An antibody against a KEOPS complex subunit

The target is a subunit of the KEOPS complex, possibly just one domain of it, from a Candidatus Bathyarchaeota archaeon. The site spans a face of strands, an adjoining loop and part of a helix.

Target: MKAEIKIFYKNENHAEAIAKALQPDNFSTPPKIKVKTINVKNIVVSKVECKKKIESFIETIDDLLRCLQVAENILKKL

Starting antibody Fv: VH: EVQLVESGGGLVQPGGSLRLSCAASEFLVSNYEMSWVRQAPGKGLEWVSVIDDGGNIYYADSVKGRFTISRDNSKNTLYLQMNSLRAEDTGVYYCARENRPIIIYWGQGTLVTVSS VL: DIQMTQSPSSLSASVGDRVTITCQASQDVDDYVNWYQQKPGKAPKLLIFDAKILETGVPSRFSASGSGTDFTFTISSLQPEDIATYYCHQGYSYVQTFGQGTRLEIK

This is the structural model for those sequences.
């Protein structure tokens, strides 16, 4: 199972801050799930891959989106 | 804006040594994956080496044992020490910043000529 | 090392033509393929990353696709400013490699 999330931000500093917030070390990643988040200029790309457990896959995506929401709310206040 | 400025290129005899420098601005070299890519005259791009933000280092087979990538975080500078130079090392050397596996920012390049 | 075999090595086309460049990896590289443009006397410039994603500010006439071993780069309507050499690149392995390049000229 694979998911790809692509988000466009207003500038590179914004995208980089979001990409840092979405690093796997900043939220729980279940065993055998791969999460990779990068930015290229103003574009954030998150990739999630899991071979077995659909429930763990969905939970990881939910956690990623929750981290994204928190990070975006912080940047909105700036 | 992000800038990479290479220096230290020049003419050197086979078997000689050169040290290339890459001064970075608007970011800290310690926080990013930094690489060297070269291009022989009239030829294609050849990846040379990378140092990642954790300090792990990788080389192309063609330079392994002869070239050393390093950085000096206090000077915000990336280096390429080139020893035992050969004619086939002639080319333009680009400093680059990656977000692995993607090379995003490139310097202007510095020319290295290895000739008798 | 993973070899990237790029085709053609040179290409001549007219303004407005559709241009297609292919790149074949010697092993599966997933979507870790990037496309670079290099104009004469200049440093390379990233156009497309992760096989299909346009970098910021790249015109929509540029596109790319592929996964695994076979990758395609397309200019839908060639413009005079597109004169350059184009490179595919794999970042799948720690030892990165470029294709040999495609030199594009305008008739």
């Amino acid at each position: 199972m694979k998911a790809e999330i692509k988000i466009f931000y207003k500038n590179e500093n914004h995208a980089e801050a979001i990409a840092k917030a979405l690093q796997p070390d900043n939220f729980s990643t279940p065993p055998k799930i791969k999460v990779k988040t990068i930015n290229v200029k103003n574009i954030v790309v998150s990739k999630v891959e899991c071979k077995k457990k659909i429930e763990s896959f969905i939970e990881t995506i939910d956690d990623l989106l929750r981290c994204l929401q928190v990070a975006e709310n912080i940047l909105k206040k700036l | 804006e992000v800038q990479l400025v290479e220096s230290g290129g020049g003419l050197v005899q086979p078997g000689g040594s050169l040290r290339l420098s890459c001064a970075a601005s608007e970011f800290l070299v310690s926080n990013y994956e930094m690489s060297w890519v070269r291009q022989a005259p009239g030829k294609g791009l050849e990846w040379v080496s990378v140092i990642d933000d954790g300090g792990n280092i990788y080389y192309a087979d063609s330079v392994k044992g002869r070239f050393t990538i390093s950085r000096d975080n206090s000077k915000n500078t990336l280096y390429l020490q080139m020893n035992s130079l050969r004619a086939e090392d002639t080319g333009v050397y680009y400093c680059a910043r990656e977000n692995r596996p993607i090379i995003i920012y490139w310097g202007q390049g510095t020319l290295v000529t290895v000739s008798s | 090392d993973i070899q990237m075999t790029q085709s053609p090595s040179s290409l001549s086309a007219s303004v407005g033509d559709r241009v297609t460049i292919t790149c074949q990896a010697s092993q599966d590289v997933d979507d870790y393929v990037n496309w670079y443009q290099q104009k004469p006397g200049k440093a390379p410039k990233l156009l497309i990353f992760d096989a299909k994603i346009l970098e910021t500010g790249v015109p929509s006439r540029f596109s790319a696709s592929g996964s695994g071993t076979d990758f395609t780069f397309t200019i839908s309507s060639l413009q005079p400013e597109d004169i350059a050499t184009y490179y595919c690149h794999q970042g799948y392995s720690y030892v990165q490699t470029f294709g040999q390049g495609t030199r594009l000229e305008i008739k």

Nothing here is measured: every structure and every effect on binding comes from a model. Numbering runs sequentially along each chain. Antibody residues are marked VH or VL, and unmarked residues are the target's.

At the start, VH meets the helix at Glu12 and Glu16, while VL pairs charges with Glu4 and Lys47. Between them lie hydrophobic Val40, Ile43 and Val45, and the loop residues Lys41 and Asn42. Each variant is built on, and compared with, the working design, the best so far.

Do VH Ile104→Phe and VL Asp50→Phe leave affinity intact? Prediction: no, it drops sharply. VH Ile104 packs against Val40 and Lys41, and VL Asp50 forms a salt bridge with Lys47. Phenylalanine is bulkier than either and cannot pair with a charge, but the variant has no reliable pose to show which matters.

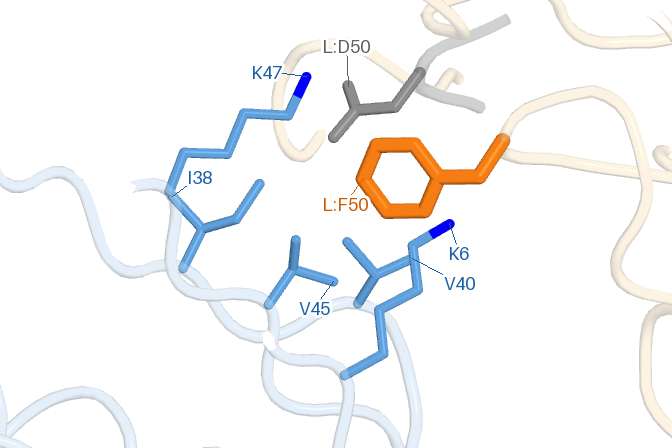
VL Asp50→Phe near Lys47 and Val45, with the old side chain gray, the new one orange and target residues blue. Dashes in these pictures mark polar contacts in a single prediction; the text counts only contacts that most of the models share.

Is there any binding benefit from VH Tyr32→Arg and VL Lys52→His? Prediction: yes, a benefit. In CDR-H1, VH Arg32 replaces a hydrogen bond and packing at Glu16 with a salt bridge, which plausibly suits this acidic patch. VL His52 makes the opposite trade at Glu4, from salt bridge to hydrogen bond. Both enter the working design.

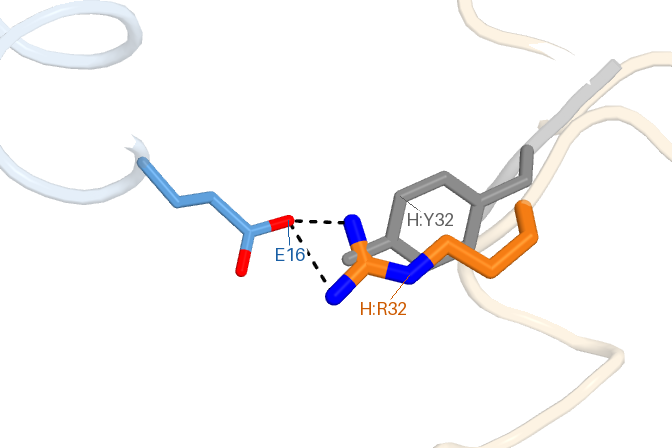
VH Tyr32→Arg beside Glu16.

Can you tell whether VH Tyr105→Ser and VL Tyr32→Asn affect binding? Prediction: they seem to weaken it. VH Tyr105 hydrogen-bonds to Glu12 and packs against Glu12 and Lys41, whereas little serine only grazes Lys41. VL position 32 brushes Lys36 either way, so the missing VH ring is the likelier cause.

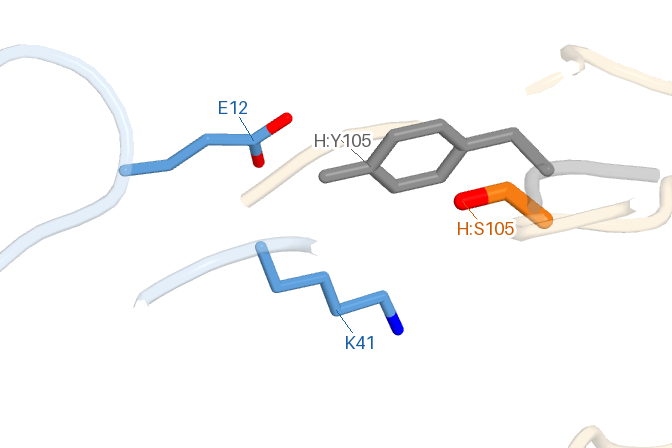
VH Tyr105→Ser with Glu12 and Lys41.

Could VH Arg100→Gln and VL Glu55→Leu boost affinity? Prediction: yes, they likely do. VL Leu55 gives up packing and a salt bridge with Lys41 for light contact with Val40 and Ile43. VH position 100 still just reaches Lys36. Removing a positive charge near that lysine, or a negative one beside hydrophobic residues, may outweigh the lost bridge. Both are kept.

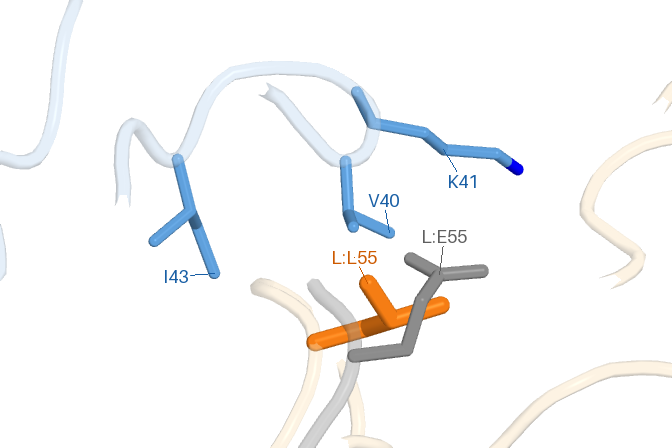
VL Glu55→Leu among Val40, Lys41 and Ile43.

How do VH Asn99→Gly, VL Asp30→Val and VL Asp31→Ala affect the favourability of binding? Prediction: it goes down. VH Asn99 packs on Ile38 and hydrogen-bonds to the Asn39 backbone, while the CDR-L1 aspartates pair with Lys2 and Lys47, respectively. No replacement holds a steady contact, and relieving repulsion from Glu49 and Glu4 apparently fails to compensate.

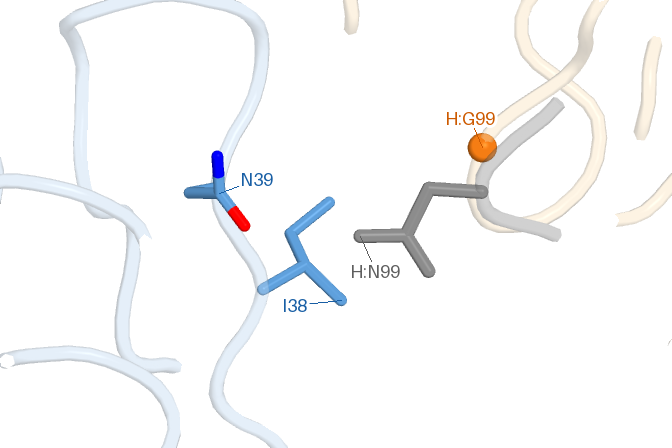
VH Asn99→Gly beside Ile38 and Asn39.

How would binding shift with VH Arg97→Lys and VH Ile104→Asn? Prediction: it would likely weaken. VH Lys97 preserves the salt bridge to Glu12. VH Asn104 hydrogen-bonds to Lys41 through its own backbone, but loses isoleucine's packing on Val40 and Lys41. A polar side chain probably covers that patch poorly.

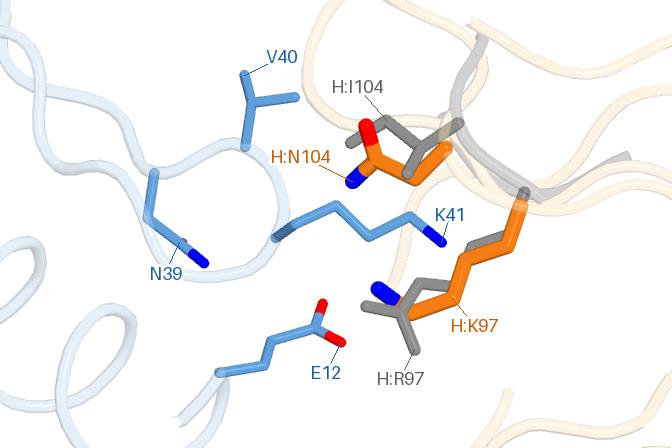
VH Ile104→Asn and VH Arg97→Lys with Glu12, Val40 and Lys41.

Is affinity intact after VL Tyr32→Gln and VL Leu54→Lys? Prediction: it actually increases. Old and new residues alike only skim the target, VL position 32 at Lys36 and Lys47, and VL position 54 at Ile43. Packing on Ile38 passes from VH Asn99 to VH Gln100, but the contacts offer no clear explanation. Both mutations are carried forward.

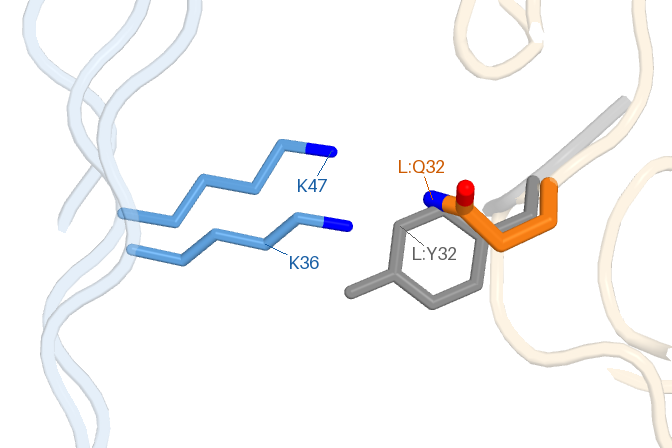
VL Tyr32→Gln near Lys36 and Lys47.

Does binding benefit from VH Arg97→Tyr and VL Phe49→Trp? Prediction: no, they are a serious liability. At VL position 49, in the framework, tryptophan keeps phenylalanine's packing on Val40, Ile43 and Val45 and adds Ile38. Neutral VH Tyr97, however, loses the Glu12 salt bridge. That loss may dominate, although the larger VL ring could also fit less well.

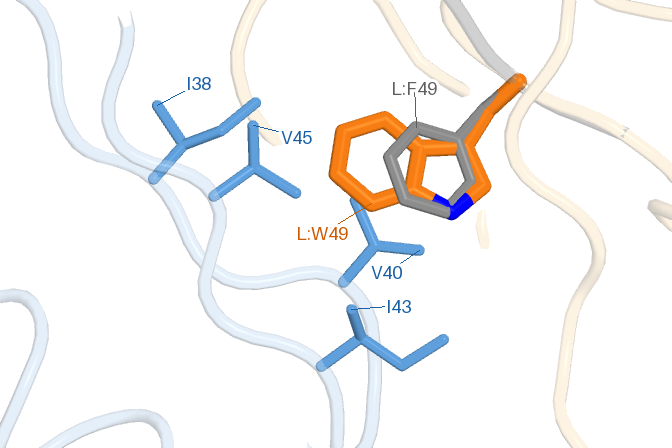
VL Phe49→Trp against Ile38, Val40, Ile43 and Val45.

Would you say VL His52→Tyr and VL Leu55→Gln affect binding? Prediction: they seem to weaken it greatly. These CDR-L2 mutations enlarge the hydrogen-bond partner of Glu4 and put a polar amide where leucine brushes Val40 and Ile43. No dependable pose emerges, so the cause stays open.

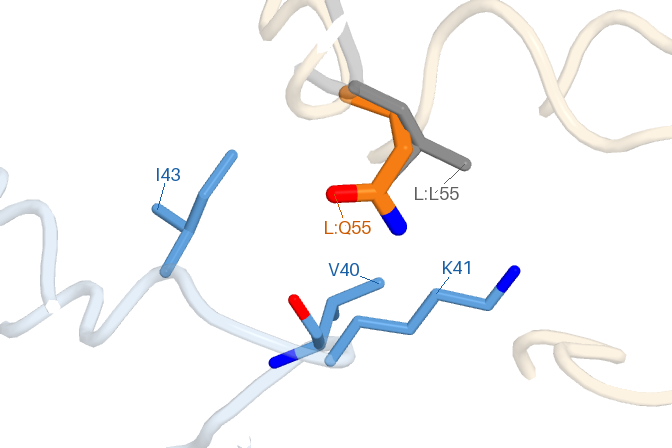
VL Leu55→Gln near Val40, Lys41 and Ile43.

Could VH Ile57→Thr, VH Pro101→Arg and VL Tyr94→Asn strengthen binding? Prediction: yes, they probably do. None of these CDR positions touches the target steadily, before or after. VL Gln32 gains a hydrogen bond to Lys36, so an indirect adjustment of the loops is conceivable. All three join the working design.

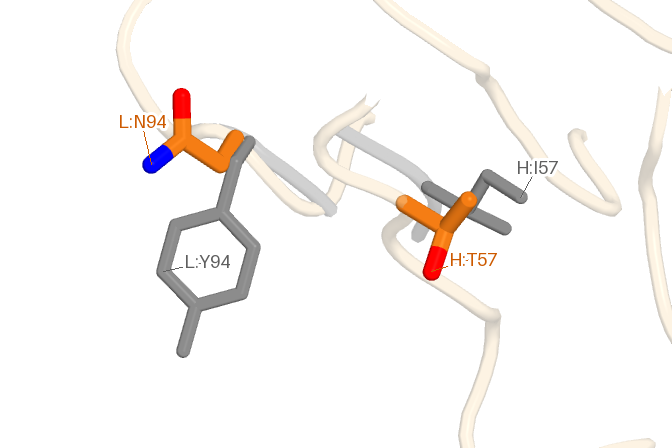
VH Ile57→Thr and VL Tyr94→Asn, with no target residue close enough to draw.

How does the favourability of binding respond to VL Leu55→Lys and VL Thr56→Ser? Prediction: it falls steeply. Serine retains threonine's hydrogen bond to Asn42. VL Lys55, though, packs against Lys41, setting two positive charges together where leucine was neutral, and VL Ile53 slips off Ile43. Repulsion is a plausible cause.

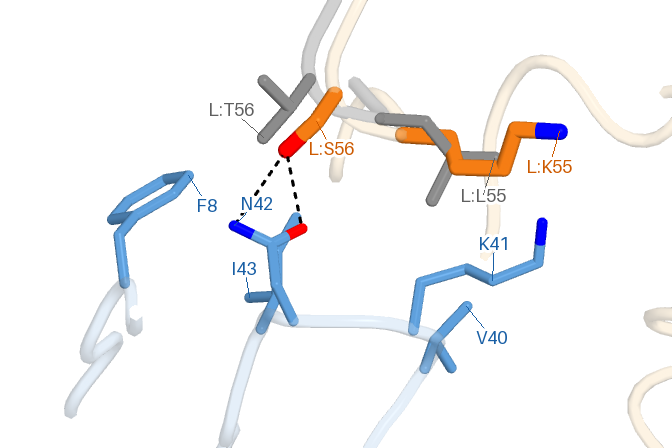
VL Leu55→Lys and VL Thr56→Ser around Lys41 and Asn42.

How would binding shift with VH Tyr105→Lys, VL Leu55→Val and VL Thr56→Arg? Prediction: it would likely weaken substantially. VH Lys105 pairs with Glu12 but loses the ring's packing and brings positive charge near Lys41. VL Val55 packs on Lys41, and VL Arg56 trades the Asn42 hydrogen bond for one to the Lys10 backbone. VL Phe49 and VL Ile53 both leave Ile43, suggesting that the new polar contacts cannot repay the disturbed packing.

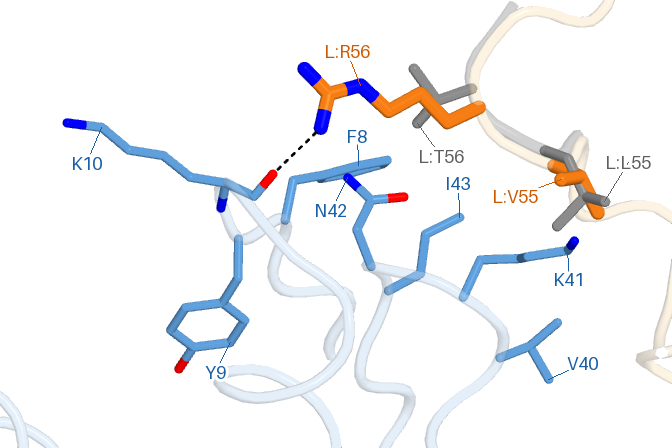
VL Leu55→Val and VL Thr56→Arg near Lys10, Lys41 and Asn42.

Do VH Asn99→Glu and VL Ile53→Thr preserve affinity? Prediction: no, it drops. Glutamate lacks asparagine's amide donor and loses the hydrogen bond to the Asn39 backbone. Smaller, more polar VL Thr53 still packs on Lys6 and Ile43 but misses Val45. Either loss could contribute.

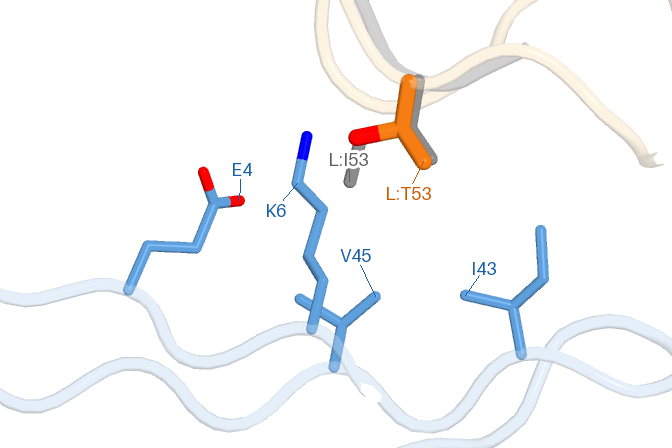
VL Ile53→Thr with Lys6, Ile43 and Val45.

Is anything gained from VH Ile104→Leu, VH Tyr105→Met and VL Phe49→Tyr? Prediction: nothing, they are a major liability. The substitutions look mild, yet they alter three residues packed around Val40 and Lys41 and remove the hydroxyl that bonds to Glu12. The model finds no trustworthy pose, so their effects cannot be traced.

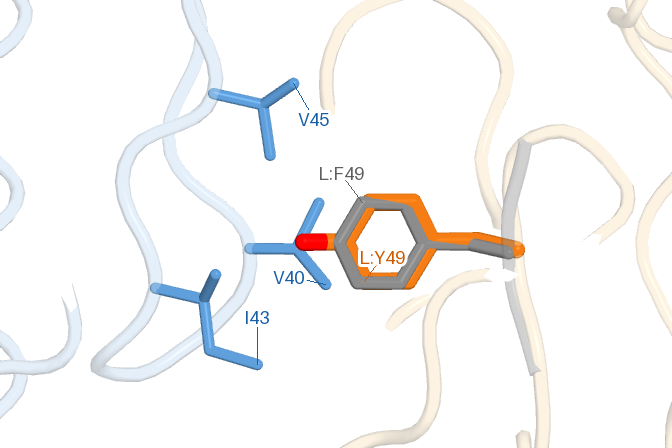
VL Phe49→Tyr near Val40, Ile43 and Val45, with the variant laid onto the earlier design's pose.

Can you tell whether VL Phe49→Arg and VL Asp50→Gly affect binding? Prediction: it appears much weaker. The pose is uncertain, but chemistry suggests why: arginine offers a charge to the hydrophobic patch that phenylalanine covers, and glycine cannot replace the salt bridge to Lys47.

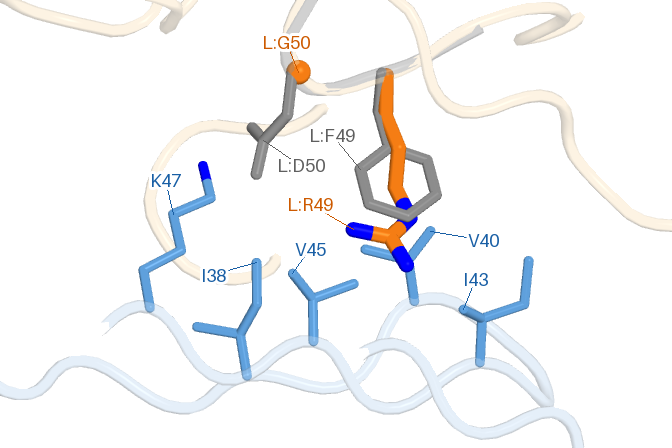
VL Phe49→Arg and VL Asp50→Gly near Val40, Val45 and Lys47, with the variant laid onto the earlier design's pose.

Could VL Phe49→Asn and VL Asp50→Glu raise affinity? Prediction: no, they likely reduce it sharply. The longer VL Glu50 pairs with Lys36 as well as Lys47, but VL Asn49 packs only on Val40, abandoning Ile43 and Val45. An extra salt bridge seems a poor substitute for hydrophobic cover.

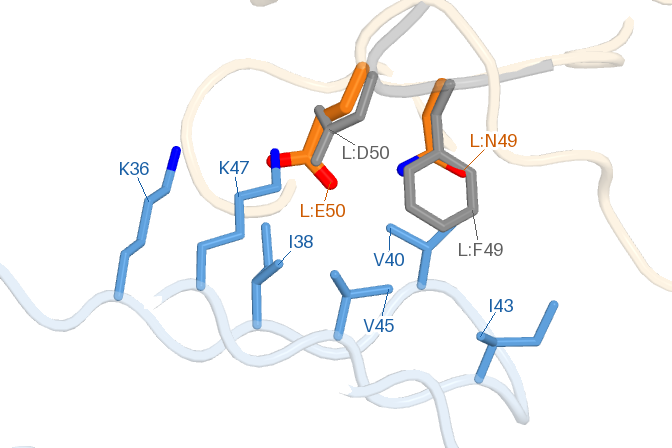
VL Phe49→Asn and VL Asp50→Glu with Lys36, Val40, Ile43, Val45 and Lys47.

How do VL Phe49→Leu and VL Lys54→Ile affect the favourability of binding? Prediction: it goes down. VL position 54 merely grazes Phe8 and Ile43 in both forms. VL Leu49 is hydrophobic, yet of the ring's three partners it keeps only Val40, which suggests that size and shape matter too.

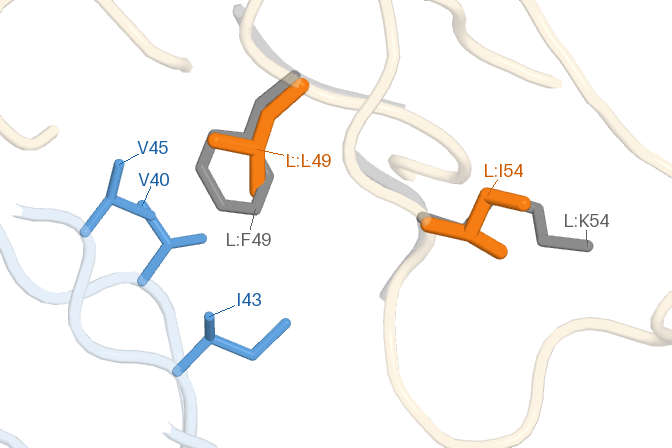
VL Phe49→Leu and VL Lys54→Ile with Val40, Ile43 and Val45.

How would binding shift with VH Tyr105→Phe and VL Phe49→Tyr? Prediction: it would probably weaken greatly. VH Phe105 keeps its packing but, without a hydroxyl, loses the Glu12 hydrogen bond. VL Tyr49 gains a hydroxyl and packs only on Val40, while VL Ile53 loses Lys6 and Ile43. The hydroxyl appears useful beside the carboxylate and unwelcome on the hydrophobic patch, though the effects are not separated.

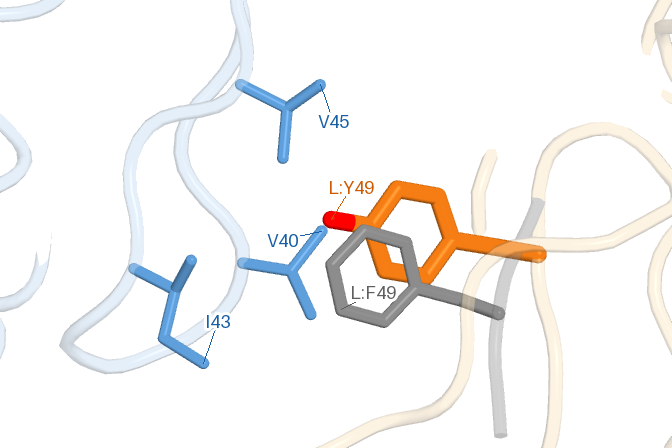
VL Phe49→Tyr against Val40, Ile43 and Val45.

The best design overall carries Tyr32→Arg, Ile57→Thr, Arg100→Gln and Pro101→Arg in VH, and Tyr32→Gln, Lys52→His, Leu54→Lys, Glu55→Leu and Tyr94→Asn in VL. It is predicted to bind far better than the start, with a confidently modelled interface.

Final design: VH: EVQLVESGGGLVQPGGSLRLSCAASEFLVSNREMSWVRQAPGKGLEWVSVIDDGGNTYYADSVKGRFTISRDNSKNTLYLQMNSLRAEDTGVYYCARENQRIIIYWGQGTLVTVSS VL: DIQMTQSPSSLSASVGDRVTITCQASQDVDDQVNWYQQKPGKAPKLLIFDAHIKLTGVPSRFSASGSGTDFTFTISSLQPEDIATYYCHQGYSNVQTFGQGTRLEIK

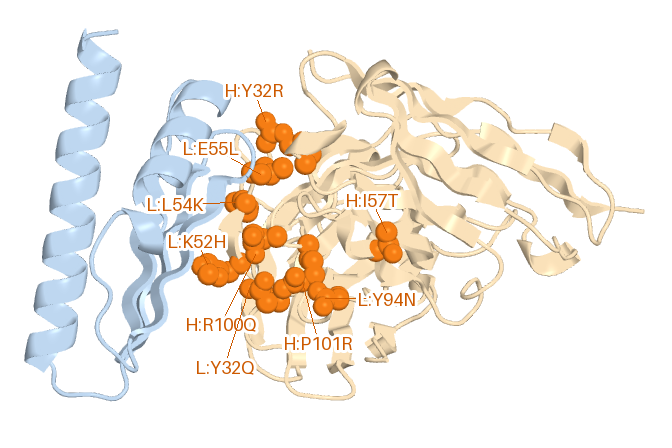
The final complex, target pale blue and binder pale orange, with side chains that differ from the start as orange spheres.

What does this target want? Because the mutations come in groups, each preference is an inference. The predictions favor a hydrophobic centre: VL Phe49 and VL Ile53 over Ile43 and Val45, VH Ile104 on Val40 and Lys41, and VL Leu55 alongside. At the acidic helix, they favor arginines at VH 32 and 97, with VH Tyr105 supplying both ring and hydroxyl. Around the edge, they favor VL Asp31 and VL Asp50 facing Lys47, and hydrogen bonds from VH Asn99 to the Asn39 backbone, VL Gln32 to Lys36, VL His52 to Glu4 and VL Thr56 to Asn42.

They argue against shrinking the central side chains or making them polar, placing positive charge beside Lys41, removing the partners of Glu12 or Lys47, and buying a new salt bridge at the expense of packing.